The nanobody covered a patch of strands, loops and a short helical stretch on adenosylmethionine--8-amino-7-oxononanoate transaminase from Planctomycetia, a surface combining hydrophobic side chains with an acidic loop. All structures and binding effects here were computed, and none was measured.

Target sequence: MAAKLVGSITAISESGDLISDISHDQLADAPRDEKTTITCDEHRTLGIYPADHQQPEMTYVAVMGGSGFLELCIVGESAAAFLGIRPGAKVEISW

Starting nanobody: QVQLQESGGGLVQAGGSLRLSCAASGFTSDNYIMGWYRQAPGKEREFVAWIHRFGKTNYADSVKGRFTISRDNAKNTVYLQMNSLKPEDTAVYYCARADFDYIRITQYWGQGTQVTVSS

Predicted structure:
């Protein structure tokens, strides 16, 4: 029925972005639009965005950047601090 | 119609304690965080603490071990217990709330309450 992928947050960047162990290749079949849900702790977001997205400040986005790993970001804020998410937290992606 | 109302600020000697309160009213979302930022004269507003809807907390390094954030869900009120206060804690403290609707985050701010720590 629904596809599901599970990984974890492995690091926090200097700007507070949450870096996961989920690679681009693991997400090959996942839609990048709002059909895909990303869940970490109690927080959910929709879609997977490219690194050069133009989302406004205070937008919670999952980003697939040049690093090759999925990152959880809040534009203009530390996602780790703002969401209270720490390394080791489970990340679940479903579509 | 939404409101964040701070109270509990004031003047206190170094080493002392204060407890700030922030009462929230008019909000309907149950997917939110609440917390505190502060701004000293001539400085940028800085993060102090957040409490998440399931009770998880996060603190700025400068206040860890001295400040404790807590919540009373029945009263829709968040508290900041500030112990071992230092002159550098002097600032206007702002209650903050962020409501989450998937990708969108809406921030709300209180009016601010002055905390002054004398040496």

In the starting design, the first reference, the binder's Ile33, Trp50, Ala98, Phe100, Ile105 and Gln107 gathered around Phe82 of the target's helix. CDR2 reached the target's acidic Asp41 and Glu42 and the loop at Gly84, while CDR3 paired its backbone with target Met58 and Tyr60. Each mutant was built on the current reference, the best design up to then, and compared with it.

The first mutant combined Arg53Lys and Lys56Gln in CDR2, and predicted binding was reduced. Arg53 had only grazed target Glu42, whereas Lys56 had formed a salt bridge with target Asp41 and a hydrogen bond to the Gly84 backbone. The mutant could not be placed reliably. Losing the lysine's charge was a plausible cause, but the two replacements were not separated.

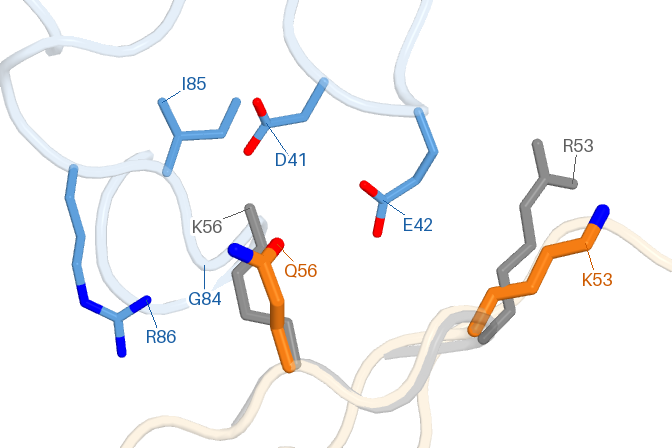
Arg53Lys and Lys56Gln laid onto the reference pose near target Asp41, Glu42 and Gly84, with old side chains gray, new ones orange and target residues blue. Throughout, dashed lines are the polar contacts of just the one model drawn; a bond that most other predictions lack is treated as absent in the text.

Ile33Val in CDR1, together with Phe54Leu in CDR2, underperformed in silico. Ile33 had rested against target Phe82 and Phe54 against target Glu42. Both replacements made the side chain smaller and may have loosened the fit, although no dependable complex emerged to show it.

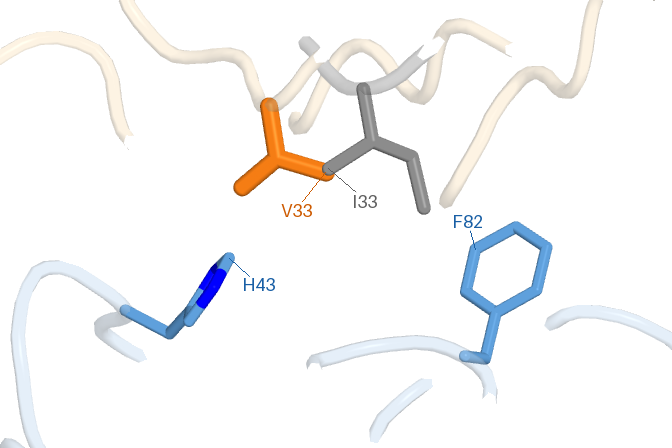
Ile33Val beside target His43 and Phe82.

Ile103Asn in CDR3 was predicted to be harmless, with no clear gain, so the reference stayed. The asparagine kept the backbone hydrogen bond with target Tyr60 and leaned on that residue instead of Thr59, while binder Ile105 lost touch with Tyr60. A main-chain bond can survive a change of side chain, which may explain the tolerance.

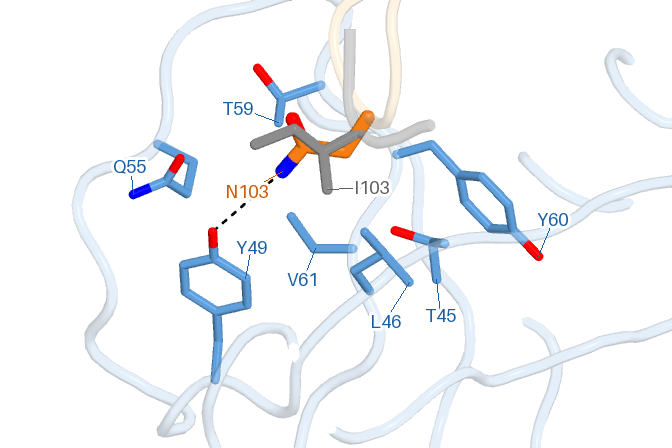
Ile103Asn among target Thr45, Leu46, Thr59 and Tyr60.

Phe100Pro in CDR3 gave a predicted loss. The phenylalanine had lain against target His43, Phe82 and Leu83, and the mutant's binding mode was uncertain. Proline removes the aromatic surface and restricts the backbone, either of which could have unsettled the loop.

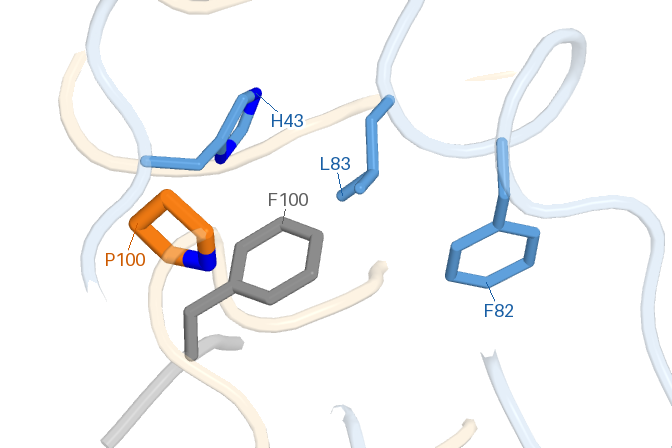
Phe100Pro laid onto the reference pose, with target His43, Phe82 and Leu83.

Further along CDR3, Gln107Asp was inferior by the score. The glutamine had touched target Met58 and Phe82. No trustworthy arrangement was found for the mutant, but a shorter, charged side chain would probably suit those hydrophobic neighbours poorly.

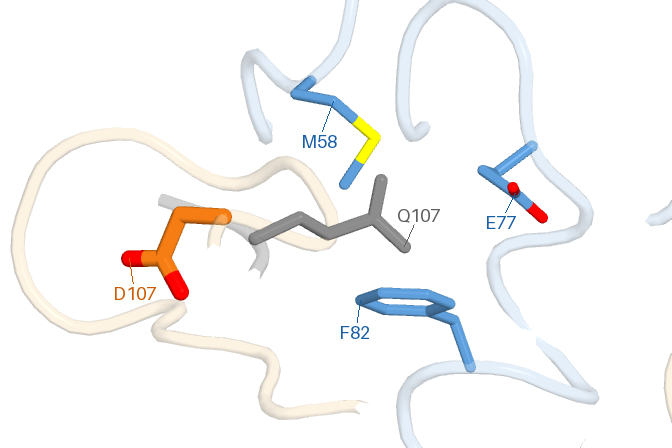
Gln107Asp laid onto the reference pose, with target Met58, Glu77 and Phe82.

His52Phe in CDR2 outperformed the starting design in silico and became the reference. The histidine had contacted target Leu83 and Gly84, hydrogen bonding to the Leu83 backbone. Phenylalanine gave up that bond but extended its packing to target Glu42 and His43. Nearby, the backbone of binder Arg53 gained a hydrogen bond to Glu42, and binder Phe100 lost contact with His43. The broader packing apparently outweighed what was lost.

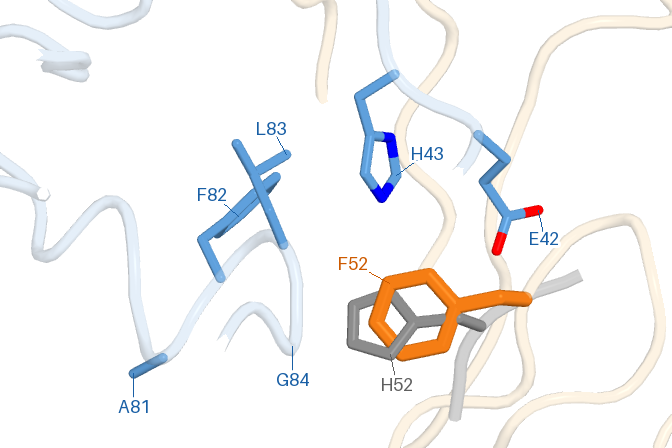
His52Phe near target Glu42, His43, Leu83 and Gly84.

On this new background, Ile105Phe in CDR3 was predicted to be very harmful. The isoleucine had paired its backbone with target Met58 and nestled its side chain among Met58, Ile74 and Phe82. A rigid ring may have been too bulky for that space, though the mutant's position remained unresolved.

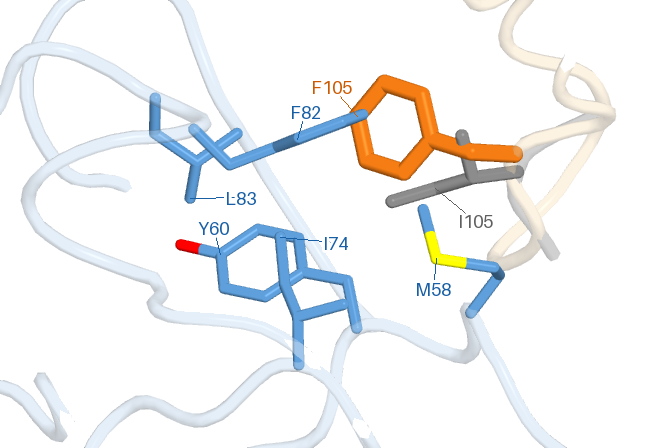
Ile105Phe among target Met58, Tyr60, Ile74 and Phe82.

The CDR2 pair Lys56Asp and Asn58Leu brought a large predicted loss. Lys56's salt bridge to target Asp41 and its bond to the Gly84 backbone disappeared, and the aspartate found no lasting partner. Leu58 merely touched target Ala81, where the asparagine had hydrogen bonded to the Ala81 backbone and to Arg86. Contacts shifted elsewhere too, with binder Arg53 losing its bond to target Glu42 and binder Thr57 gaining one to Arg86. Reversing a charge near an acidic loop and removing a polar amide could each have contributed.

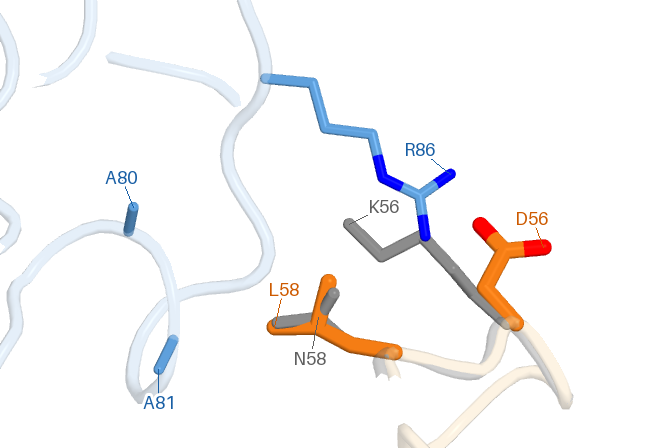
Lys56Asp and Asn58Leu, with the old binder laid onto the new pose, near target Ala80, Ala81 and Arg86.

With Ile105Leu, predicted binding was sharply reduced. The isoleucine's contacts with target Met58, Ile74 and Phe82 gave way to a complex too uncertain to interpret. Leucine has the same size and similar hydrophobicity but branches further from the backbone. Taken with the phenylalanine result, this suggested that the site depended on isoleucine's particular shape.

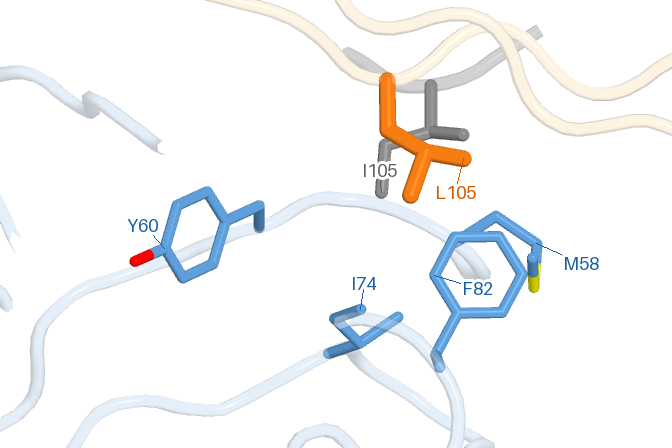
Ile105Leu with target Met58, Tyr60, Ile74 and Phe82.

The Ile103Gln mutant underperformed the reference in silico. Glutamine retained the backbone bond with target Tyr60, exchanged contact with Thr59 for Thr45 and added a hydrogen bond to Tyr49, while binder Gln107 picked up target Phe82. These contacts did not explain the loss.

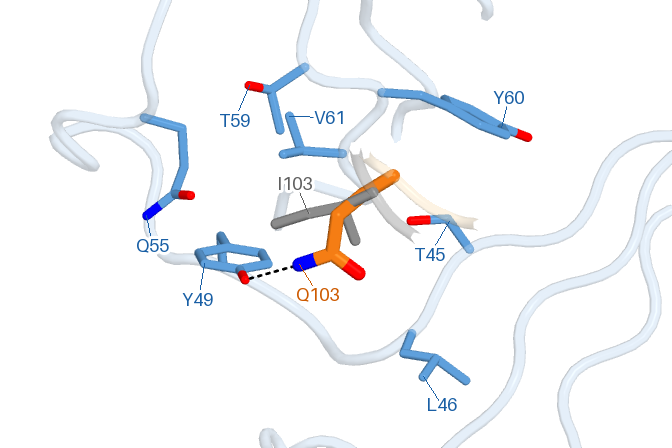
Ile103Gln among target Thr45, Tyr49, Thr59 and Tyr60.

Arg104Leu in CDR3 left predicted binding essentially unchanged and was not carried forward. The arginine had touched target Pro56 and hydrogen bonded to Thr59, whereas leucine only brushed Met58. Either the arginine's contacts were worth little, or a contact gained between binder Gln107 and target Phe82 made up for them.

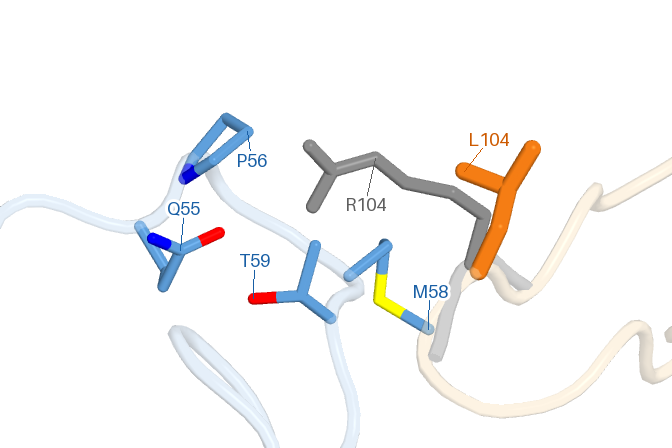
Arg104Leu beside target Pro56, Met58 and Thr59.

Back in CDR2, Phe52Leu was far inferior by the score. The ring had spanned target Glu42, His43, Leu83 and Gly84, and without it the nanobody had no well-defined placement. Since histidine and phenylalanine had both been accommodated, a flat aromatic side chain seemed to matter more than hydrophobicity alone.

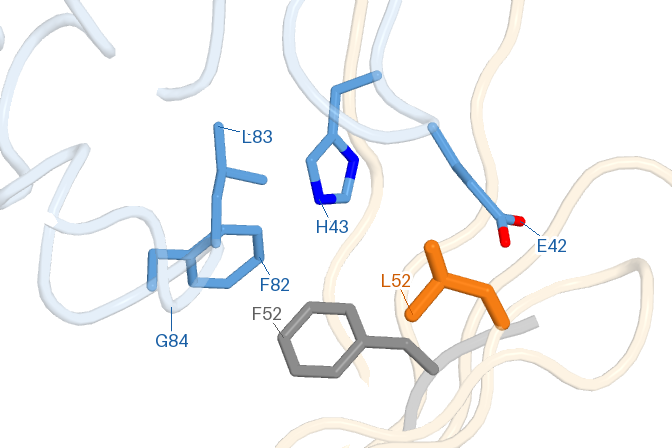
Phe52Leu near target Glu42, His43, Leu83 and Gly84.

Combining Arg53Tyr with Phe100Val was predicted to be strongly harmful. Arg53 had bonded to target Glu42 through its backbone, and Phe100 had covered target Phe82 and Leu83. The new contacts could not be assigned with confidence. Valine may have been too short to stand in for the ring, in keeping with the proline result, but the tyrosine could also have been responsible.

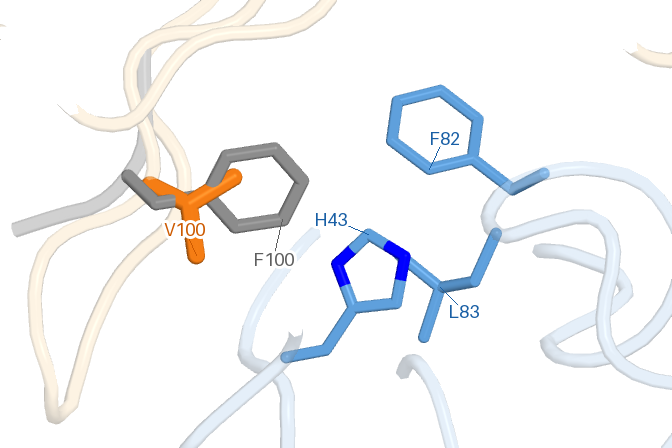
Phe100Val with target His43, Phe82 and Leu83.

Phe52Tyr together with Ile103Asn produced a large predicted gain, and both passed into the new reference. Tyr52 no longer touched target His43, but kept the packing against Glu42, Leu83 and Gly84 and added hydrogen bonds to the backbone of Phe82 and Gly84. Asn103 gave up contact with target Thr59, kept the main-chain pairing with Tyr60, and bonded to Thr45 and the backbone of Leu46 and Tyr60. Binder Phe100 also regained target His43, and binder Tyr102 reached target Arg44.

Both new side chains thus found polar partners, which probably underlay the gain. Ile103Asn alone had made little difference, but that was alongside His52, and the tyrosine was never tried alone, so the credit belonged to the pair.

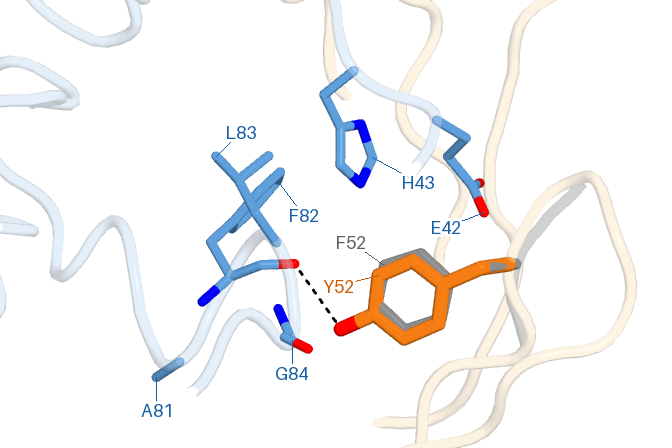
Phe52Tyr near target Glu42, Phe82, Leu83 and Gly84.

Against this reference, Phe100Tyr greatly reduced predicted binding. The ring still met target His43 and Leu83 but lost Phe82, and binder Tyr52 came away from target Glu42. The added hydroxyl may have displaced the ring from a snug hydrophobic seat, one that none of the alternatives appeared to fill as well as phenylalanine.

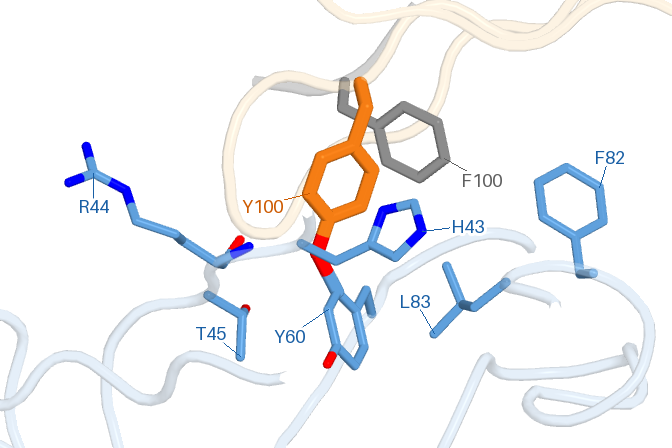
Phe100Tyr among target His43, Tyr60, Phe82 and Leu83.

Phe54Asp underperformed by a wide margin in silico. Where the ring had lain against target Glu42, a carboxylate now sat close to that residue's own negative charge. Binder Tyr52 also lost contact with Glu42, and binder Lys56 lost its bonds to the backbone of target Leu83 and Gly84. Repulsion, added to the missing packing, probably disturbed CDR2 beyond the replaced residue.

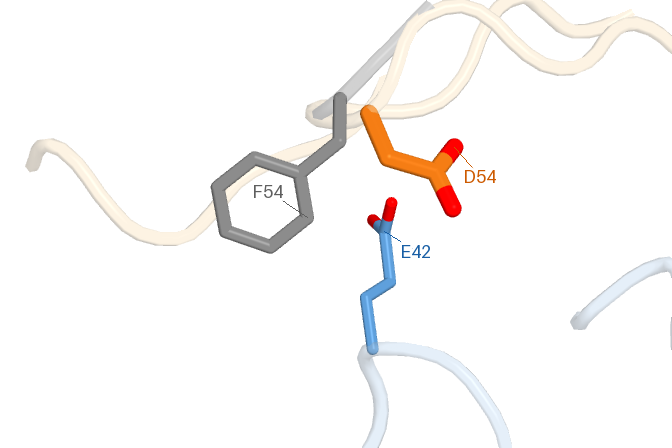
Phe54Asp beside target Glu42.

Ala98Trp in CDR3 led to a heavy predicted loss. Tryptophan touched target Phe82 as alanine had, but binder Tyr52 and Arg53 lost their contacts with target Glu42, and binder Gln107 left target Met58. Binder Ile33 reached target His43 and binder Lys56 gained a salt bridge to Glu42, evidently without compensating. The bulky indole seemed to have forced the surrounding interface to rearrange.

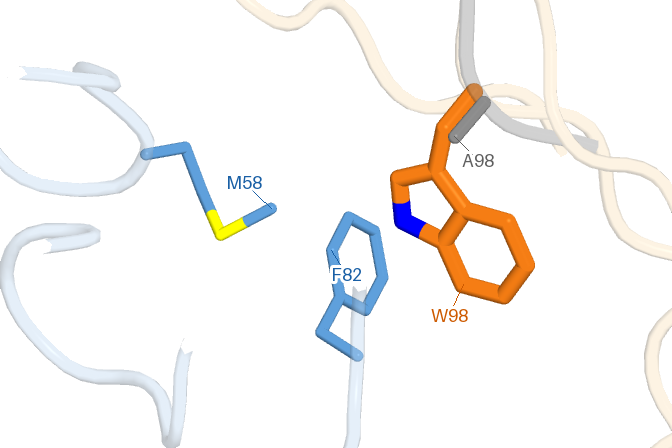
Ala98Trp with target Met58 and Phe82.

The best design overall differed from the start by His52Tyr and Ile103Asn. It was far superior to the start by the score, and its interface was predicted with confidence.

Final nanobody: QVQLQESGGGLVQAGGSLRLSCAASGFTSDNYIMGWYRQAPGKEREFVAWIYRFGKTNYADSVKGRFTISRDNAKNTVYLQMNSLKPEDTAVYYCARADFDYNRITQYWGQGTQVTVSS

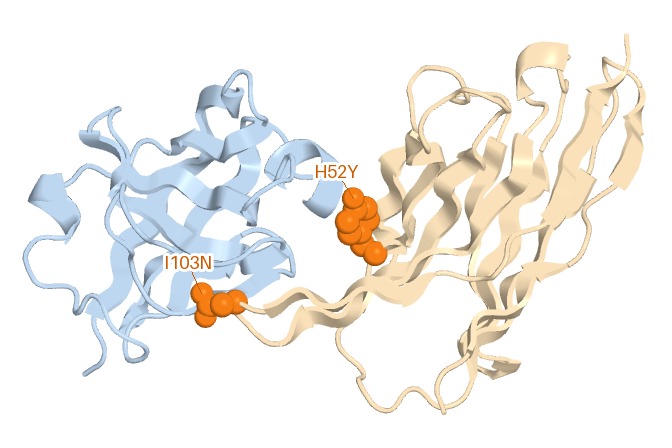
The whole final complex, with the target pale blue, the binder pale orange and the side chains from His52Tyr and Ile103Asn as orange spheres.

The predictions favored a binder that enclosed the target's Phe82 with closely fitted hydrophobic side chains: phenylalanine at 100, isoleucine at 105 and a small alanine at 98, with Ile33 and Trp50 alongside. In CDR2 they favored aromatic rings at 52 and 54, and the best design kept Lys56 facing target Asp41 and Asn58 bonded to the helix backbone, although neither was varied alone. The strongest predicted binding came with tyrosine at 52 and asparagine at 103 together, both hydrogen bonding to the target's main chain while CDR3 stayed paired with Met58 and Tyr60. Binder position 104 tolerated leucine.

The predictions disfavored aspartate facing the acidic loop or at 107, leucine at 52, the longer glutamine at 103, and large rings at 98 or 105. Around the target's Phe82, even an added hydroxyl at 100 or a shifted methyl branch at 105 carried a large predicted cost.